Target, Hypoxic response protein 1 from Planctomycetia (possibly a single domain of it): MKKNESVTKIMSANPVSIGQNEPVSAARKLLDEKGIHHLPITDGDQLVGILTSNDFLRVSFGEFGNQDARSLDAILDHTYKLADLMNADPVSIGSHDTVRDAATILANHNFHSVPVVDGARLVGIVTSSDLIQYLLDQY

Starting antibody Fv: VH: QVQLQQSGPGLVKPSQTLSLTCAISGDSISTDFVFWNWIRQSPSRGLEWLGRILSFETWTNDYALSVKSRITINPDTSKNQFSLQLNSVTPEDTAVYYCARLVITPNKRINIWGQGTLVTVSS VL: DIQMTQSPSSLSASVGDRVTITCRASQTINDFLAWYQQKPGKAPKLLIYAASRLQSGVPSRFSGSGSGTDFTLTISSLQPEDFATYYCQQYYSSRTFGQGTKVEIK

Modelled complex:
């Protein structure tokens, strides 16, 4: 097992992301339609936040519960910007960090993925599935 | 500044319909994404949320299960008002009734109540 | 429906006292909880929303804490104008209120 292997060997380059000025409903649709749990939010190519399916679950119940999906999307777009819902200080790893660094973050947090950055520039994402596949490839 | 002024009869006989009106000043009833609520308060049941309406494309409603079969909340856009109708009332419907406006923003809840109207259901 | 249980039903306190009121939900409501103050003959007034966020214009002696099922309203130093009835309200699913806590002068 290569303990110092670069995270870039296992990451998904050019991850699905969304610009910070896009509608909240566009982010919800990406999370649902792409089957992803974490959505990087960008300003240009810079990582500025991360948004999860749980963030939408939280707002879908409270004040706006019992709305159909179309009405909920309209309410969310009227009420919020992505910056209002996102984690603006997400845990990330550097493009020069290791597979072990990514595994450590995912093991110590209740995350399904971690963004990979070069400085502040989003360059990839590593999922728990990526780590499991890497482990399987070592057998 | 938004204000809510309630009106309606204070005495209703059993089996009749309770009808109240809430007039809005400083805002339009037709403003999208504003929740227009009715709440009541009695010594025996405390505070009870009855229901609300919301404008987006059309009017939608959400009613408390306990009154859903008997309640109607309607907008009146020409008079800038909304109403409560509660059918088939009994003495257990005796309460102070409030209308309320709720607006949600990322940073606050704007929650404005009418003055309250005591409605007694009695023979 | 989600049941909201307040404790105590009433309490007696003196000006300057620290007052604590609790509210328990029958299921998790995350942080979708509001606290209201009501004086006789008046509509309830919103004090706190999202369990801990102070509404604009509400004195800082009021604070809220908790998440999930157990919530607390605290008045750090009771003032004469704080003698009132206090209600919690969940807005996670539908809207339900606690039965109220009356704070009386000792």

The site centres on a target loop running from Phe61 to Asp68. Helical residues flank it, including Leu57 and Arg58 on one side and Arg70, Ser71, Ala74, Ile75 and His78 on the other. The antibody's heavy chain (HC) faces the loop and the latter helix, while its light chain (LC) meets Arg58 and the start of the loop. Residues are numbered sequentially along each chain, not by an antibody scheme. Every structure and verdict here comes from computation, and no affinity has been measured.

The first step is HC F33L. In CDR-H1, Phe33 rests against Ala74, Ile75 and His78 of the target. Set against the running best, still the starting design, the variant is predicted to bind worse. The model cannot place it reliably, so its contacts are unknown. Leucine keeps the hydrophobic character but probably covers less of the helix than a flat ring does.

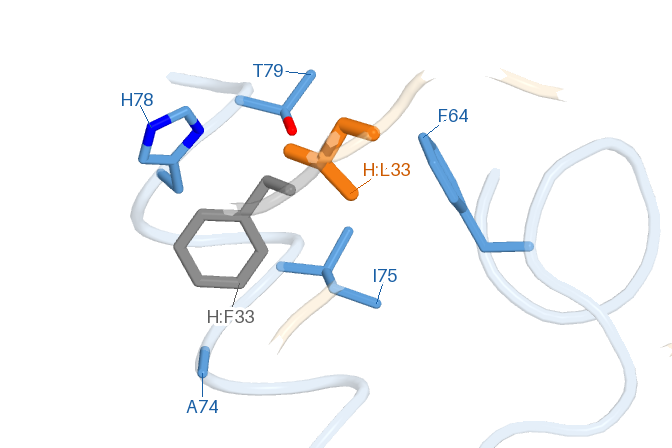
HC F33L near target Ala74, Ile75 and His78, with the old side chain gray, the new one orange and target residues blue. Only one of the repeated predictions is pictured each time, with dashes for its possible hydrogen bonds; the text counts only contacts that most of the models share.

HC F33Q puts an amide in place of the same ring on Ala74, Ile75 and His78. With this substitution, affinity is expected to fall steeply. No dependable pose emerges. A polar group gives up water when buried, and this largely nonpolar patch likely offers little in return.

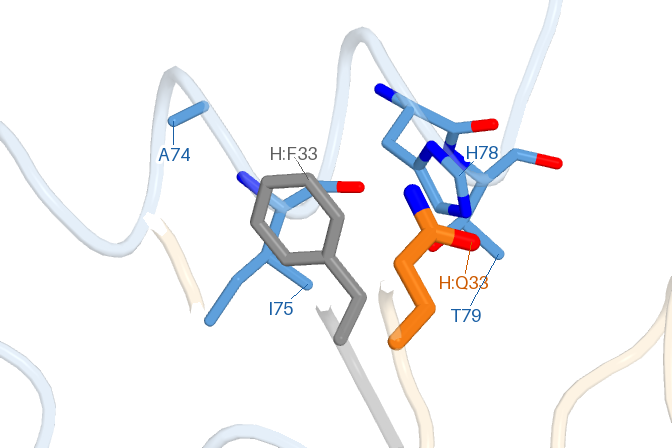
HC F33Q beside target Ala74, Ile75, His78 and Thr79.

Nearby in CDR-H1, HC F35R replaces a phenylalanine that lies against the target's Phe64. The variant is dropped, with much poorer predicted binding. Its placement is uncertain. Although the target's acidic Glu63 is close, a long, charged side chain seems a poor replacement for ring-to-ring packing.

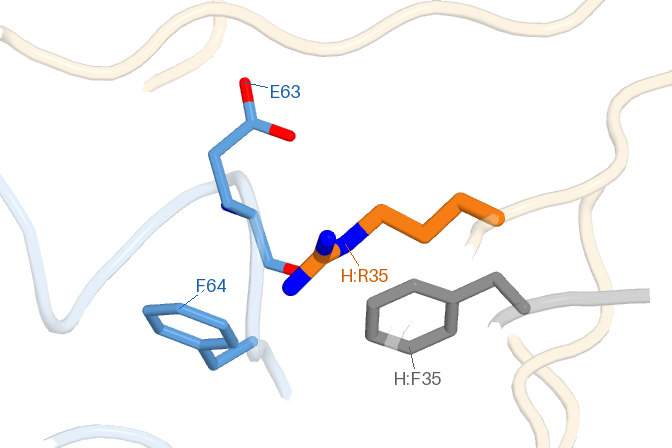
HC F35R with target Glu63 and Phe64.

HC I104S alters a CDR-H3 residue that nestles against target Glu63 and Phe64. In the model, the serine form grips the target far less tightly. It has no trustworthy bound arrangement. Shrinking isoleucine to a small polar residue plausibly removes the hydrophobic support for the target loop.

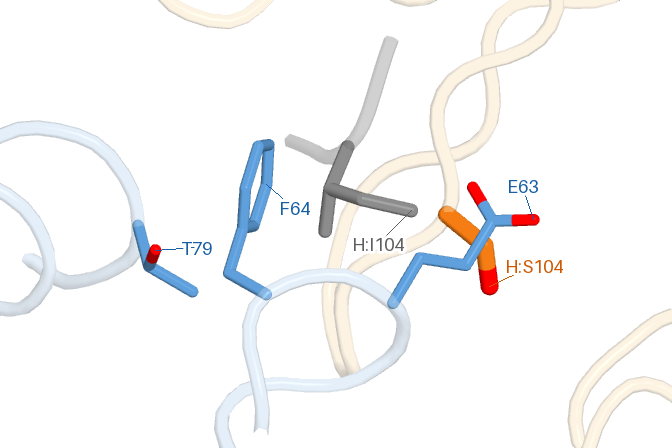
HC I104S with target Glu63, Phe64 and Thr79.

HC F56Y adds a hydroxyl to a CDR-H2 ring that touches target Ser71 and Ala74. The substitution is computed to enhance affinity, and it enters the running best. Tyr56 keeps the Ala74 contact but not the one to Ser71, while LC Tyr91 picks up target Gly62. No new hydrogen bond appears, so the contacts do not clearly explain the gain. Tyrosine may simply keep the ring's packing while sitting more comfortably near water.

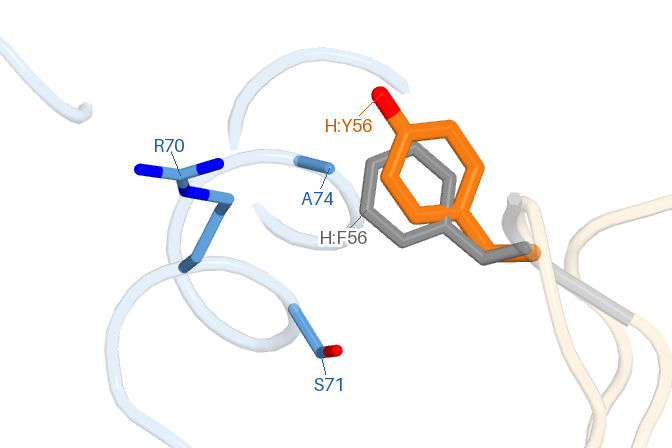
HC F56Y with target Arg70, Ser71 and Ala74.

LC F32Y makes the same chemical change in CDR-L1, where Phe32 lies on target Arg58 and Gly62. With tyrosine in place, the antibody is predicted to bind about as before, and the running best stands. Tyr32 retains both contacts and adds a hydrogen bond to the Arg58 backbone. Such a bond may only repay the cost of taking its partners out of water.

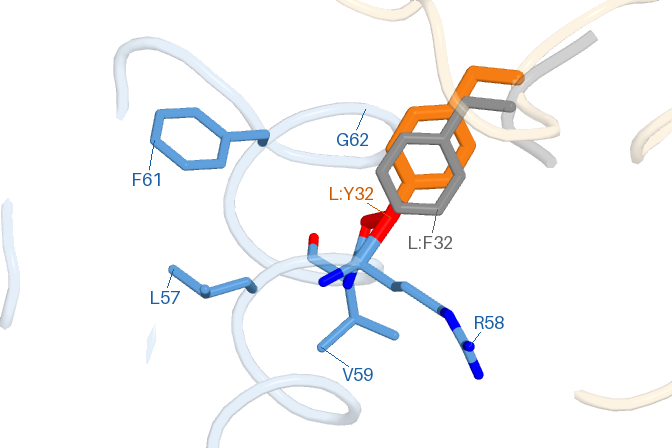
LC F32Y with target Leu57, Arg58, Phe61 and Gly62.

LC F32I instead swaps that ring on Arg58 and Gly62 for a branched aliphatic group. Compared with the running best, it is predicted to be far better, and it is carried forward with HC F56Y. Ile32 sits against target Leu57 and Arg58, and the wider interface shifts. HC Arg52 forms a salt bridge with Glu63, HC Phe35 moves from Phe64 to Glu63, and HC Ile104 trades Phe64 for Phe61, while LC Tyr91 leaves Glu63. The compact side chain probably lets the two proteins settle into a better fit, so the benefit may be spread well beyond the substituted residue.

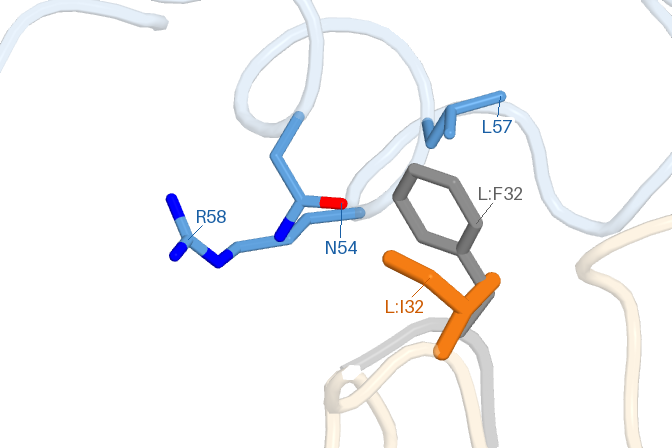
LC F32I with target Asn54, Leu57 and Arg58.

HC F33I tries that ring-to-isoleucine exchange on the residue covering target Ala74, Ile75 and His78. In this case affinity will probably decrease, so Phe33 stays. Ile33 still reaches Ile75 and His78 but loses Ala74. This supports the idea that the patch needs a broad side chain, and shows that a substitution's value depends on its surroundings.

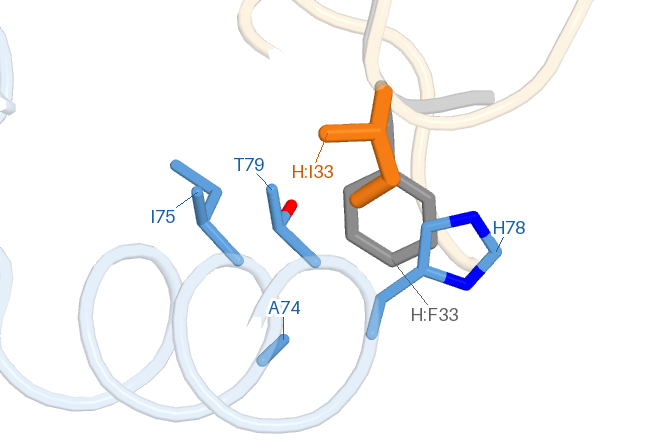
HC F33I with target Ala74, Ile75, His78 and Thr79.

LC Y92L changes a CDR-L3 tyrosine that, in the running best, leans on target Leu57. The variant is set aside for weaker predicted binding. Leu92 only grazes Phe61 and Gly62. HC Phe35 and Ile104 return to Phe64, giving up their newer contacts, and the salt bridge from HC Arg52 to Glu63 disappears. The tyrosine may therefore help hold the arrangement that arrived with LC Ile32.

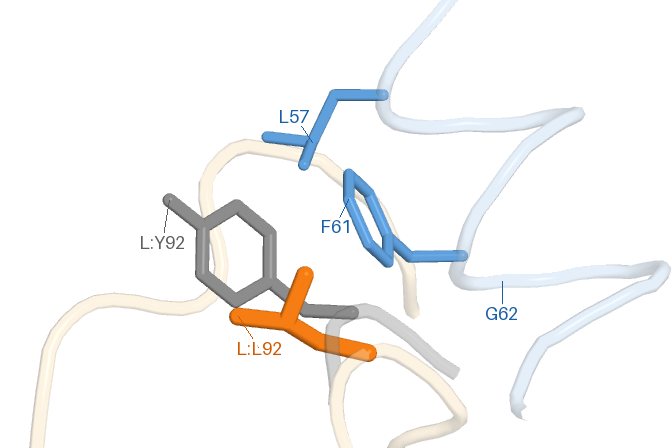
LC Y92L with target Leu57, Phe61 and Gly62.

HC R109S removes a CDR-H3 arginine that touches target Phe61 and forms a salt bridge with Glu63. The serine form is modelled to hold the target more tightly, and it becomes the running best. Ser109 still touches Phe61. HC Asn37 now hydrogen-bonds to Glu63, HC Arg52 bonds to the Gly65 backbone and HC Phe35 regains Phe64, although LC Arg95 loses a bond to the Phe61 backbone. Glu63 already has a positive partner in HC Arg52, so the bulky Arg109 may have cost more in crowding than its salt bridge supplied.

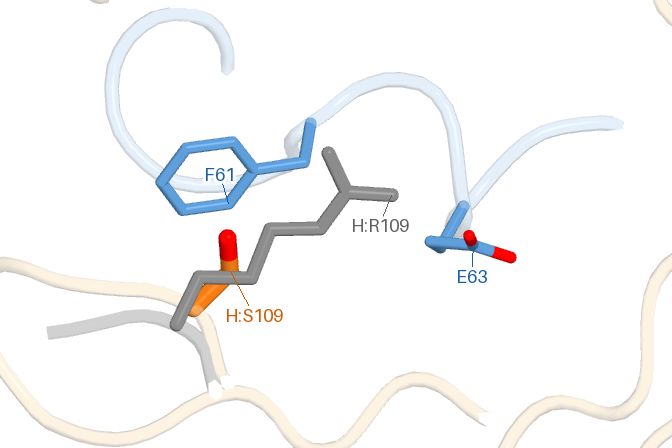
HC R109S with target Phe61 and Glu63.

HC F33V places a small branched residue where the ring spans target Ala74, Ile75 and His78. The computed verdict is a sharp reduction in affinity. The model finds no convincing pose. Valine, smaller than leucine or isoleucine, presumably leaves still more of the patch uncovered.

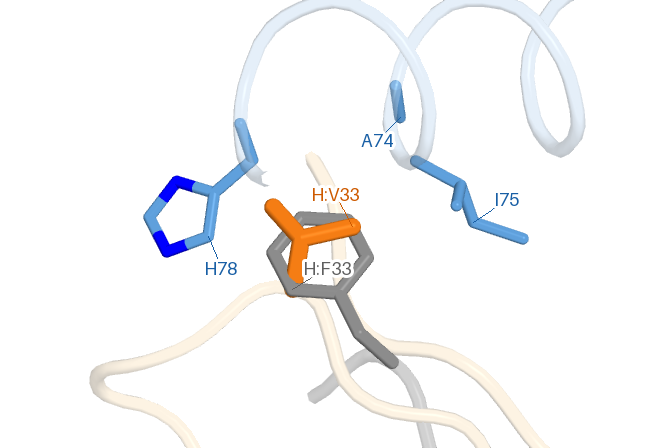
HC F33V with target Ala74, Ile75 and His78.

LC D31Q alters a CDR-L1 aspartate that hydrogen-bonds to target Asn54 and both contacts and forms a salt bridge with Arg58. Once glutamine is introduced, the antibody is expected to bind much more loosely, and the change is discarded. The pose is different, with Gln31 bonding to the backbone of target Asp84 and Met86. The short, negative side chain likely anchors the LC at Arg58 in a way that a longer, neutral one cannot.

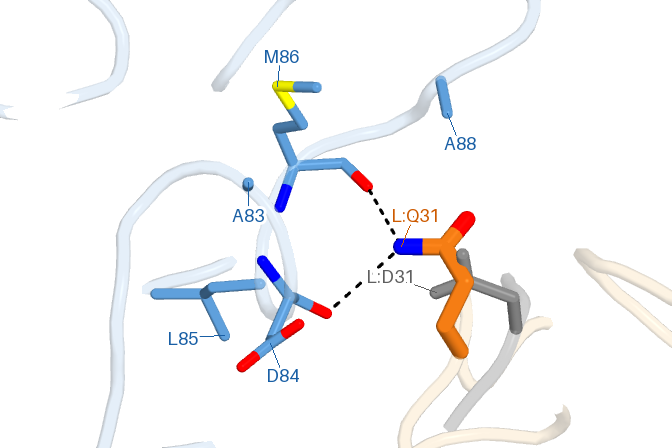
LC D31Q with target Ala83, Asp84, Leu85 and Met86.

HC I104Y enlarges a residue now surrounded by target Ser60, Phe61, Glu63 and Phe64. Relative to the running best, the prediction is far worse. The variant cannot be positioned with confidence. Since serine also fares poorly, this niche seems to need a medium-sized hydrophobic residue, with tyrosine probably too bulky.

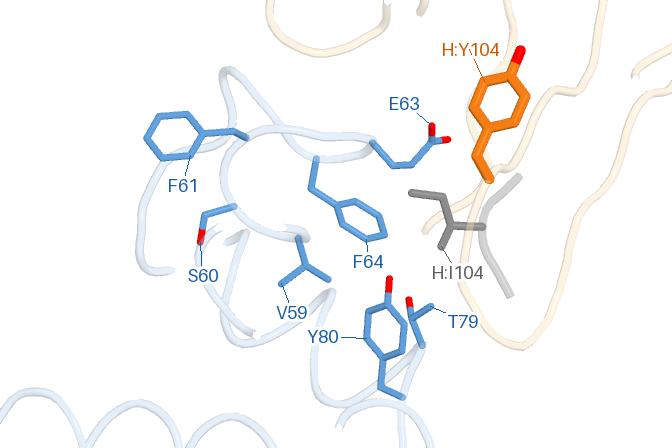
HC I104Y with target Ser60, Phe61, Glu63 and Phe64.

LC I32M replaces the isoleucine lying against target Asn54, Leu57 and Arg58. With methionine there, affinity is expected to drop heavily, so Ile32 remains. No reliable complex is available to show why. Phenylalanine, tyrosine and methionine all trail isoleucine, suggesting that its short, branched shape matters more than hydrophobicity alone.

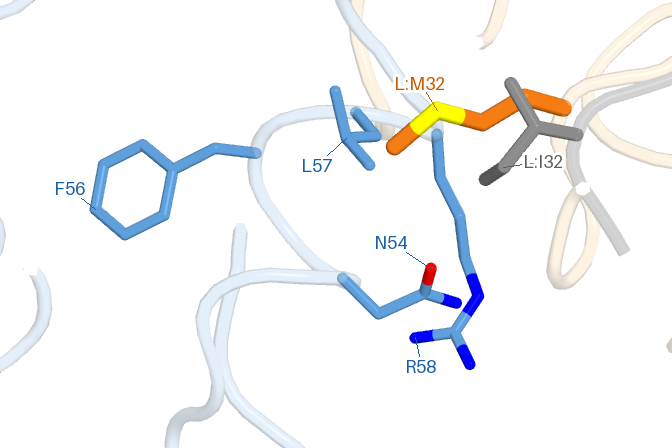
LC I32M with target Asn54, Phe56, Leu57 and Arg58.

HC Y56D puts a carboxylate in place of the ring, which in the running best touches both Ser71 and Ala74 of the target. This variant is rejected, as its predicted binding is much weaker. Asp56 makes no lasting contact with the target. HC Asn37 also loses its hydrogen bond to Glu63, and HC Arg52 loses those to the Glu63 and Gly65 backbone. The ring probably steadies CDR-H2 on the helix, and thereby helps its neighbours hold the loop.

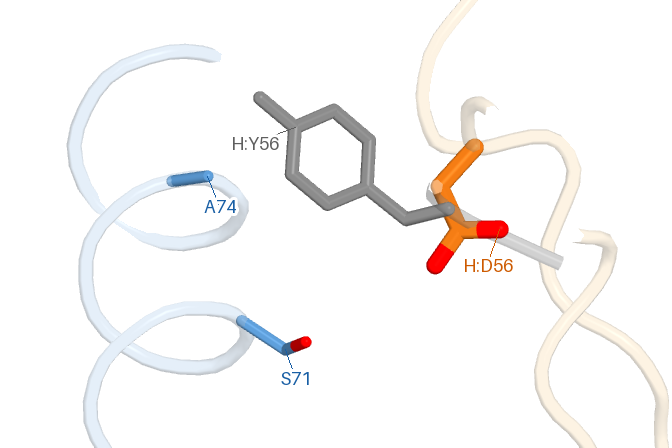
HC Y56D with target Ser71 and Ala74.

The best design overall combines HC F56Y/R109S with LC F32I. It is predicted to bind far better than the starting antibody, and its interface is modelled with confidence.

Final Fv: VH: QVQLQQSGPGLVKPSQTLSLTCAISGDSISTDFVFWNWIRQSPSRGLEWLGRILSYETWTNDYALSVKSRITINPDTSKNQFSLQLNSVTPEDTAVYYCARLVITPNKSINIWGQGTLVTVSS VL: DIQMTQSPSSLSASVGDRVTITCRASQTINDILAWYQQKPGKAPKLLIYAASRLQSGVPSRFSGSGSGTDFTLTISSLQPEDFATYYCQQYYSSRTFGQGTKVEIK

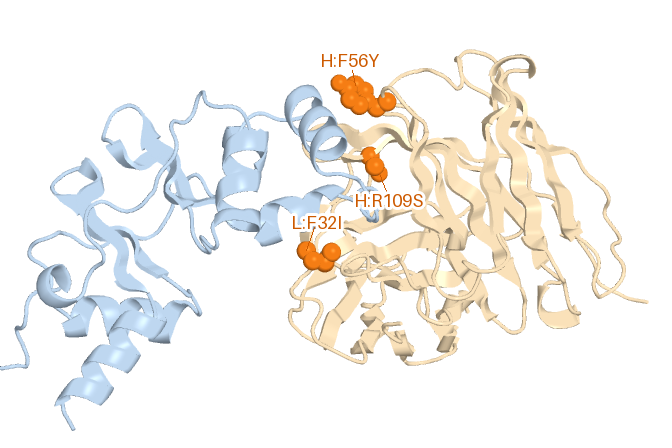
The whole final complex, with the target pale blue, the antibody pale orange and the side chains that differ from the start shown as orange spheres.

Against the target helix carrying Ser71, Ala74, Ile75 and His78, the predictions favor aromatic rings: phenylalanine at HC 33 and tyrosine at HC 56. Smaller aliphatic residues or glutamine at the first, and aspartate at the second, are best avoided.

At the central loop, they favor Phe35 and Ile104 of the HC for packing around target Phe61, Glu63 and Phe64, with little tolerance for arginine at HC 35 or for serine or tyrosine at HC 104. In the final model, Glu63 pairs with HC Arg52, HC Asn37 and LC Arg95, though these were never substituted. With those partners available, a small serine at HC 109 is preferred to another arginine.

Around target Asn54, Leu57 and Arg58, the predictions favor an acidic aspartate at LC 31, a compact, branched isoleucine at LC 32 and a tyrosine ring at LC 92. Neutralizing the first, lengthening the second or shrinking the third is disfavored. Across the site, well-fitted side chains appear to be a better guide to predicted affinity than any one added hydrogen bond or salt bridge.